Designing a minibinder for a Methanobacterium nucleoside-triphosphatase

The target is nucleoside-triphosphatase B655_0239 from Methanobacterium.

Target sequence: MYIKNNQDGIMNVLITGPPGVGKTTLLNEIKNKIRDQGYSVGGMYCPEIREEDRRTGFNIIDIASRRKGILASTQNTEGPAVGKYKVNLDDIRDVGVLALKNALETSDYILIDEIAPMELASSSFSQTVWEVMESQKPVIAVIHQRSNHPFILKVKSREDVQIFNLNQENQDCLLKKILELLGINN

Starting binder sequence: MTPADVLRELAQRARFNPRMAYYVRRMADAAERSDVEGAREWYEKGAEHMLQIKDPDEAIRLDMIVKAMEDLLEEAKEEAARRRAAEEGQ

Computed backbone of the complex, before any changes:
Amino acid sequence: MYIKNNQDGIMNVLITGPPGVGKTTLLNEIKNKIRDQGYSVGGMYCPEIREEDRRTGFNIIDIASRRKGILASTQNTEGPAVGKYKVNLDDIRDVGVLALKNALETSDYILIDEIAPMELASSSFSQTVWEVMESQKPVIAVIHQRSNHPFILKVKSREDVQIFNLNQENQDCLLKKILELLGINN
Amino acid sequence: MTPADVLRELAQRARFNPRMAYYVRRMADAAERSDVEGAREWYEKGAEHMLQIKDPDEAIRLDMIVKAMEDLLEEAKEEAARRRAAEEGQ
Repeated sequence: MYIKNNQDGIMNVLITGPPGVGKTTLLNEIKNKIRDQGYSVGGMYCPEIREEDRRTGFNIIDIASRRKGILASTQNTEGPAVGKYKVNLDDIRDVGVLALKNALETSDYILIDEIAPMELASSSFSQTVWEVMESQKPVIAVIHQRSNHPFILKVKSREDVQIFNLNQENQDCLLKKILELLGINN
Repeated sequence: MTPADVLRELAQRARFNPRMAYYVRRMADAAERSDVEGAREWYEKGAEHMLQIKDPDEAIRLDMIVKAMEDLLEEAKEEAARRRAAEEGQ
């Protein structure tokens, strides 16, 4: 069942904000509220990998199946470089893209964490994100805040998007607003 | 490898845009001396410059560069906080 609580045609919620402000935490709270009302959630997210309190990479995880790969790591020797990390394009395809394609088939709500330069190193990722956003299923995504990347600009300019900027003071407020937009009781 | 070392390598990859390469090098210099506020200021100049680029292929490349600068700034902030905590524990 596709739940769309909008009289203005919004199907896609985007969350932005500076690094470390709590975007993943907010997305996880939204996920939990959706599941609490009996709806299924699919998609992908990319938690940090830390070793001795230092970040050494990011996983990529299918929300529904819990299948896990590496988005990027300091220990990768191949792949596009982003700072000290190298991106694992195979795992983006085999975990991230597959998670989104499966969510199109089987999930009520689709979450994406994150539409950002590492993930966008994969053109199949950007293509699949676009398909997901065209699908009429509700989408909640974290998207990179400061970017001139053509795909990010294209996503942010969609008429069916509402963008929320998270800061340290408004997390509870945004949670409430987003849940209301999605038709999810808080 | 230190954040300054990574930033100097990043500057080499940014050579296609000399202004960006300059900002990255200055950020590396600030990071080398643990000047987190200076590093942040050079990151901001880089991000502002990137947002003005109209060529889509260059914008994609600069987006990667600025993302790397952002990550390295966060690492520099964390390292400075760890040093401060260690000094207070002495």

All structures and outcomes here are computed predictions rather than measurements, so real binding may differ.

Q: The first candidate carries the binder mutations Val6→His in helix 1, and Glu78→Arg and Ala81→Glu in helix 4. Val6 rests against target Gly83 and Lys84, Glu78 forms a salt bridge with target Arg50, and binder Ala81 has no steady contact. What are these mutations likely to do to binding?

A: Likely diminish it greatly. No reliable bound arrangement emerges. An arginine facing target Arg50 could be repelled, but the three effects cannot be separated.

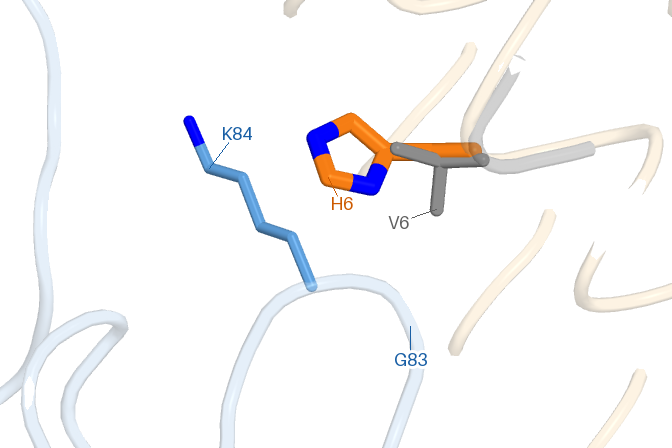
Val6→His overlaid on the earlier pose near target Gly83 and Lys84, with the old side chain gray, the new one orange and target residues blue. Only one of the repeated predictions is pictured each time, with dashes for its possible hydrogen bonds; some don't hold up in repeat predictions, and the text doesn't count them.

Q: Binder Leu51 in helix 3 touches target Ser147, while Ala68 and Glu74 in helix 4 touch target Val82 and Pro19, respectively. Would Leu51→Gln, Ala68→Asn and Glu74→Met leave it binding any differently from the starting design?

A: Yes, far more weakly, the prediction says, and its placement becomes uncertain. Turning two nonpolar contact residues polar may be responsible.

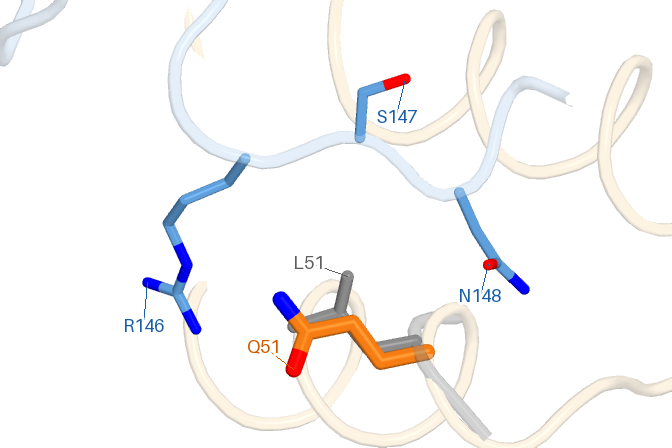
Leu51→Gln overlaid on the earlier pose near target Arg146, Ser147 and Asn148.

Q: Now Leu51→Ser, beside target Ser147, joins Glu75→Tyr and Arg82→Asn in helix 4. Glu75 pairs with target Lys84, while Arg82 pairs with target Asp53 and lies against Arg54. Does binding drop?

A: Yes, predicted binding drops sharply, and the starting design stays. There is no dependable complex to inspect, but giving up two salt bridges and a leucine contact is a plausible cause.

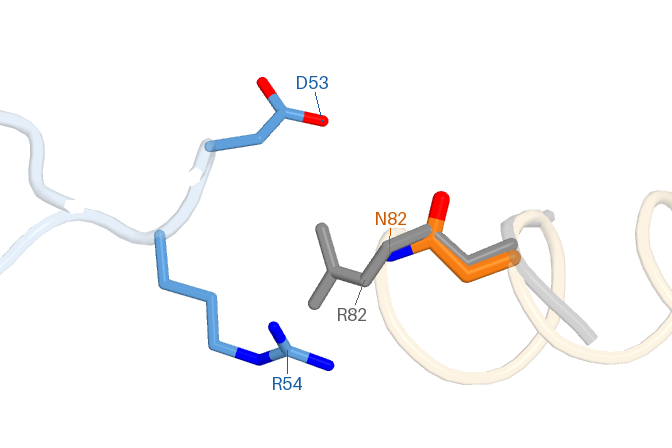
Arg82→Asn overlaid on the earlier pose near target Asp53 and Arg54.

Q: Ala68→Gly removes the helix 4 methyl group that meets target Val82. Is it correct to say that this candidate outperforms the starting design?

A: Correct; it is predicted to bind better and becomes the best design so far. Gly68 only grazes target Gly83, but binder Lys67 now reaches target Val82, and binder Arg13 touches target Ala81 and hydrogen-bonds to the Gly83 backbone. Losing the methyl probably lets this target loop settle closer.

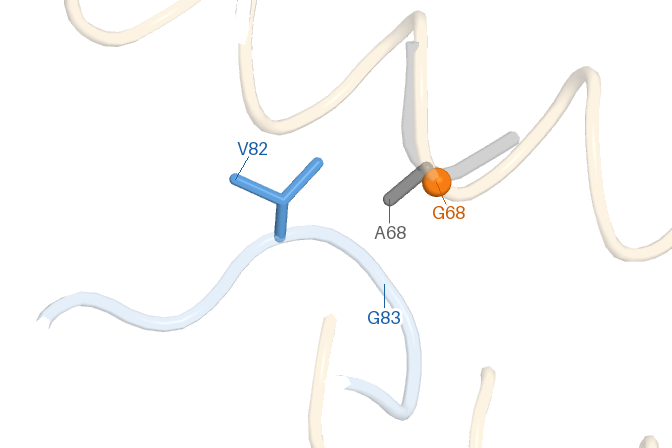
Ala68→Gly beside target Val82 and Gly83.

Q: Leu10, in binder helix 1, just brushes target Gly83. How would you characterise the impact of Leu10→Val on the bound state?

A: The modelled bound state is stabilised, and the mutation is kept. Val10 sits against target Gly83, suggesting that a shorter, branched side chain fits this loop better. The gain comes despite binder Leu51 losing a backbone hydrogen bond to target Asn148, and binder Met64 leaving target Ala121.

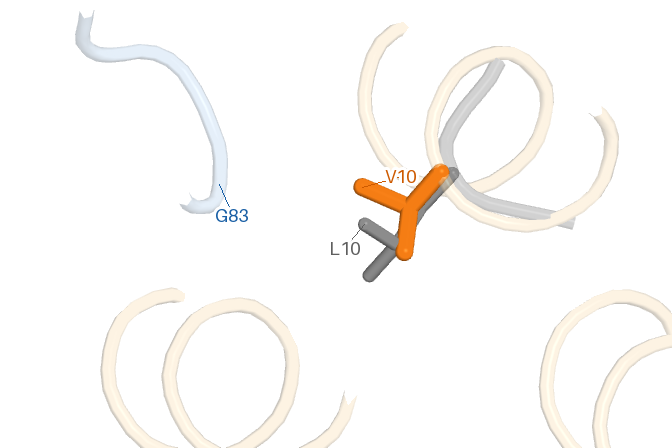
Leu10→Val beside target Gly83.

Q: Met50, in helix 3, lies against target Ser147 and Asn148, and its backbone hydrogen-bonds to the latter. What is Met50→Asn likely to do to binding?

A: Likely nothing, so it is not kept. The backbone bond survives while the packing goes. Contacts gained by binder Asp63 and Met64, with target Pro117 and Ala121, may compensate.

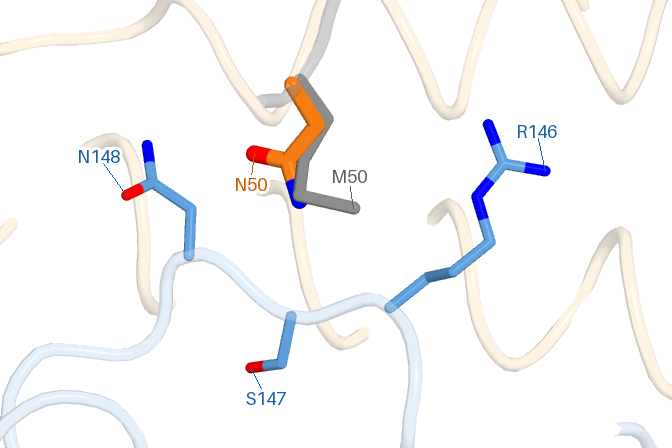
Met50→Asn beside target Arg146, Ser147 and Asn148.

Q: Binder Arg13 in helix 1 holds target Ala81 and Gly83. Binder Leu51 touches target Ser147, and Asp63 in helix 4 hydrogen-bonds to target Ser147 and the Asn148 backbone. Would Arg13→Ile, Leu51→Ser and Asp63→Leu make it bind any differently from the best design so far?

A: Yes, it is expected to bind far more weakly, with no clear docking position. Isoleucine and leucine cannot supply the old side-chain hydrogen bonds, though shrinking Leu51 could also account for the loss.

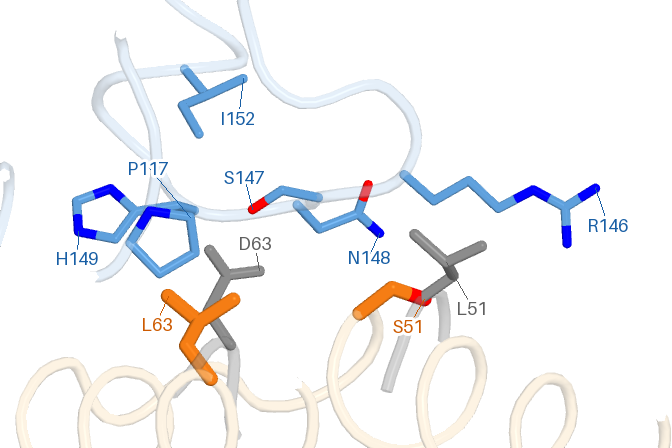
Asp63→Leu and Leu51→Ser near target Pro117, Ser147, Asn148 and His149.

Q: Judge Leu51→Gly alone, which removes the helix 3 side chain resting on target Ser147. Does binding drop?

A: Yes, computed binding drops steeply. The binder shifts, with Gly51 making backbone hydrogen bonds to target Asn148, and binder Pro56 and Ala59 meeting target His149. Meanwhile binder Met50 loses its Ser147 contact and Asn148 hydrogen bond on the target, and binder Val6 leaves target Lys84. Leucine's bulk apparently keeps the binder seated.

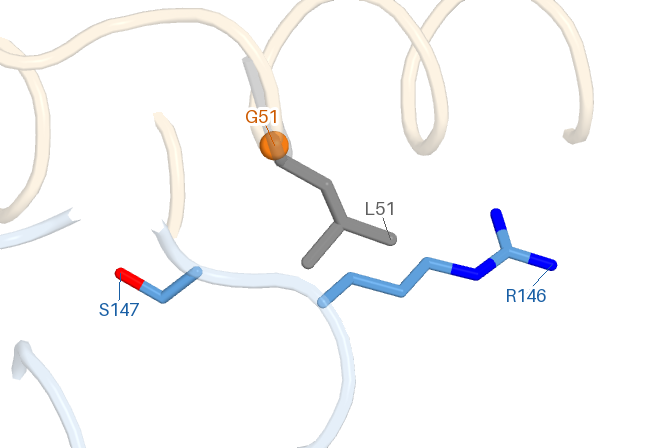
Leu51→Gly near target Arg146 and Ser147, with the old binder overlaid on the new pose.

Q: Glu79→Gln neutralises a helix 4 residue that forms a salt bridge with target Arg54. Is it correct to say that this candidate outperforms the best design so far?

A: Incorrect; predicted performance is on par, and Glu79 stays. Gln79 finds no lasting partner. The bridge may be worth little, as is common when water competes for charged groups.

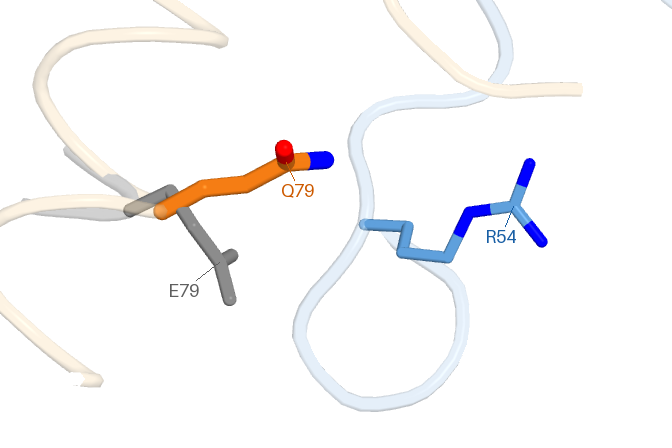
Glu79→Gln beside target Arg54.

Q: Binder Val10 touches target Gly83, the backbone of binder loop residue Ile53 hydrogen-bonds to target Asn148, and binder Glu78 pairs with target Arg50. How would you characterise the impact of Val10→Ala, Ile53→Leu and Glu78→Val on the bound state?

A: It is destabilised in the prediction. Leu53 keeps the backbone bond, but Ala10 and Val78 make no steady contact, and binder Arg13 loses its hydrogen bond to target Gly83. Positions 10 and 78 therefore seem the likelier causes, though neither is isolated.

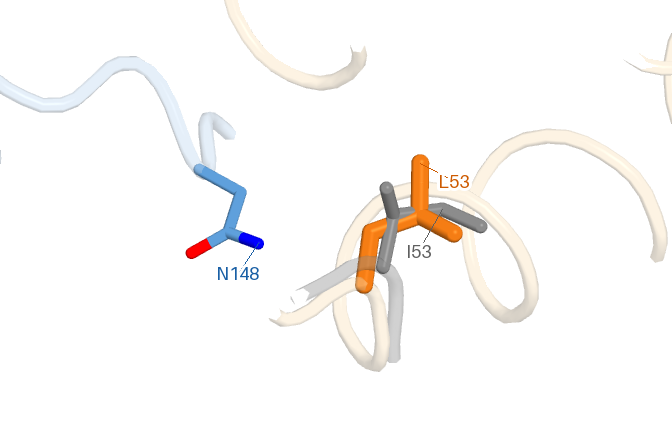
Ile53→Leu beside target Asn148.

Q: Glu74, in helix 4, leans on target Pro19. What is Glu74→Ala likely to do to binding?

A: Likely nothing, and it is not carried forward. Alanine no longer reaches the target, which suggests that this contact contributes little.

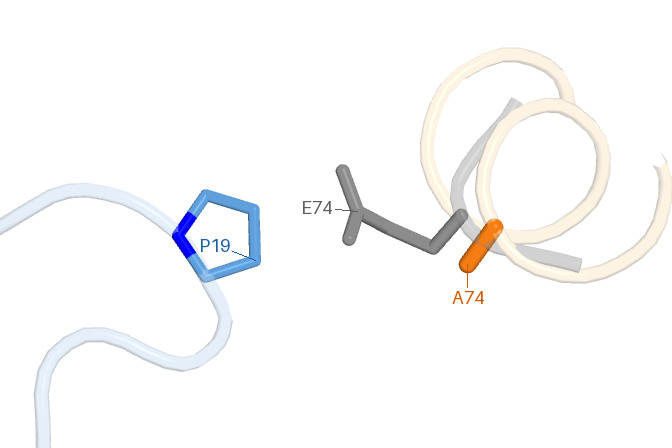
Glu74→Ala beside target Pro19.

Q: In helix 1, Val6 touches target Lys84 and Gln12 has no regular partner. In helix 4, Pro56 skims target Pro150. Would Val6→His, Gln12→Glu and Pro56→Gly leave the binder binding any differently?

A: No, essentially no differently in the prediction, so none is adopted here. His6 still meets target Lys84, Glu12 stays free and Gly56 remains marginal, which may explain the tie. It also suggests that His6 alone does not explain the first candidate's result.

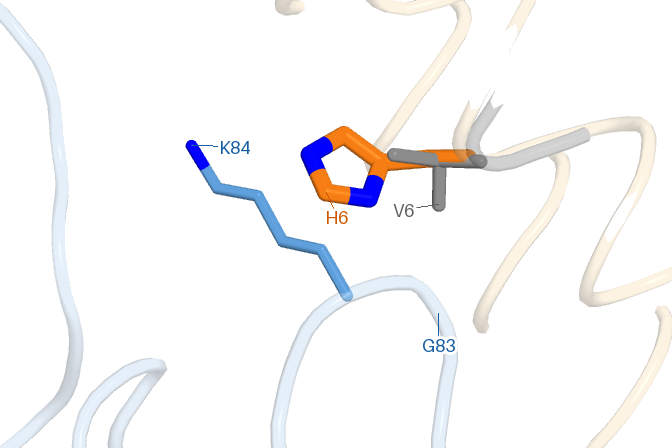
Val6→His beside target Gly83 and Lys84.

Q: Judge Trp42→Tyr and Met50→Tyr in helix 3, with Ala86→Glu in helix 4. Of the old residues, only Met50 steadily touches the target, at Ser147 and Asn148. Does binding drop?

A: No, predicted binding holds steady, and the best design so far is unchanged. Tyr42 and Glu86 stay out of contact. Tyr50 adds hydrogen bonds to target Ser147 and the Asn148 and His149 backbones, but binder Asp63 loses part of its hold on that loop. The exchange may simply cancel out.

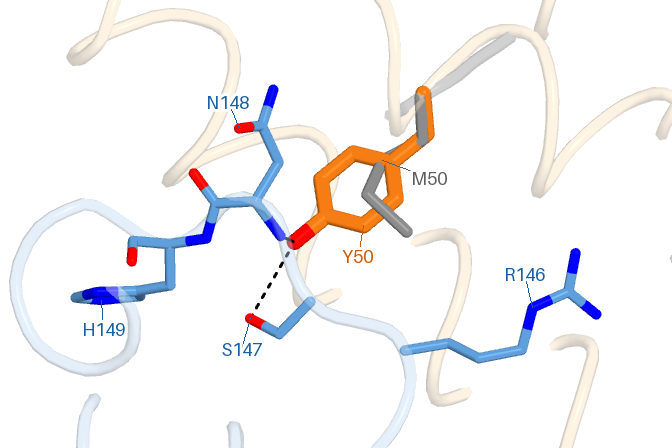
Met50→Tyr beside target Arg146, Ser147, Asn148 and His149.

Q: This candidate combines Val6→His, Glu48→Tyr and Glu75→Asp. Val6 and Glu75 both touch target Lys84, the latter with a salt bridge, while Glu48 in helix 3 scarcely reaches target Arg146. Is it correct to say that it outperforms the best design so far?

A: Correct; it is predicted to bind better, and all three mutations are kept. His6 and Tyr48 make much the same contacts as their predecessors, but Asp75 bridges both Arg55 and Lys84 on the target. Binder Asp71 gains a backbone hydrogen bond to target Arg55, and binder Leu72 meets target Lys84. The shorter acid may fit better between the two positive charges, although no candidate tests it alone.

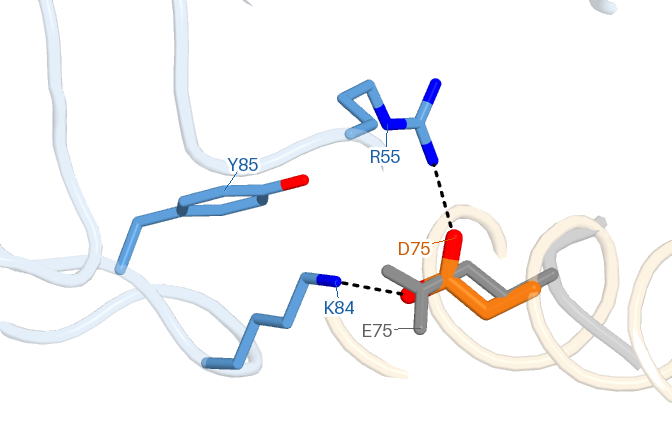
Glu75→Asp beside target Arg55, Lys84 and Tyr85.

Q: Tyr43, in helix 3, makes only glancing contact with target Arg146. How would you characterise the impact of Tyr43→Leu on the bound state?

A: Its computed stability is essentially unaltered, and Tyr43 stays. Leu43 is just as peripheral, which probably explains the result. Elsewhere, binder Glu70 trades contact with target Pro19 for a hydrogen bond to target His144.

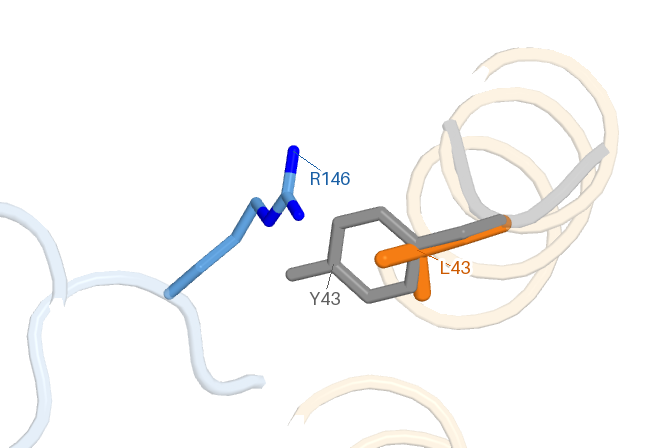
Tyr43→Leu beside target Arg146.

The best design overall carries Val6→His, Leu10→Val, Glu48→Tyr, Ala68→Gly and Glu75→Asp. It is predicted to bind far better than the starting design, with a confidently modelled interface.

Final binder sequence: MTPADHLREVAQRARFNPRMAYYVRRMADAAERSDVEGAREWYEKGAYHMLQIKDPDEAIRLDMIVKGMEDLLEDAKEEAARRRAAEEGQ

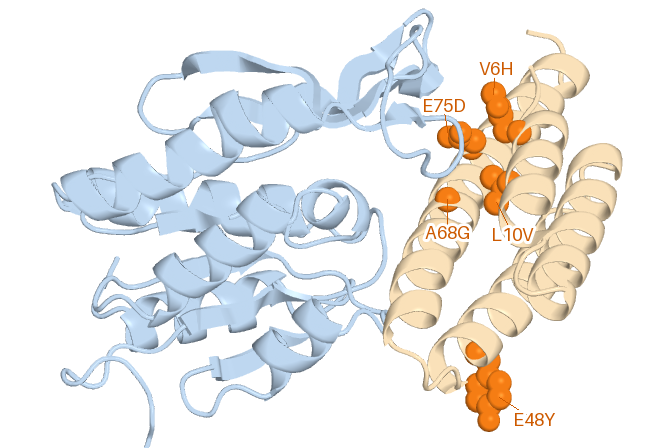
The whole final complex, with the target pale blue, the binder pale orange and side chains that differ from the start as orange spheres.

The predictions favor a close fit to the target loop from Ala81 to Lys84. On the binder, that means glycine at 68, a compact valine at 10 and an arginine at 13 to reach the loop's backbone, with nonpolar Met64 and Leu72 alongside. At the target's Ser147 to Pro150, they favor a binder with leucine at 51, nonpolar packing from Ile60 and hydrogen bonds from Asp63. Facing the target's Arg55, Lys84 and Arg50, they favor the binder acids Asp75 and Glu78, though the evidence for these, as for Arg13 and Asp63, comes from contacts and combined mutations.

Binder positions 6, 43, 50, 74 and 79 appear to tolerate the substitutions tried, and extra hydrogen bonds do not guarantee a predicted gain. The predictions argue against crowding the target's Gly83 loop, against giving up several polar contacts at once and, most consistently, against replacing binder Leu51 with a small or polar residue.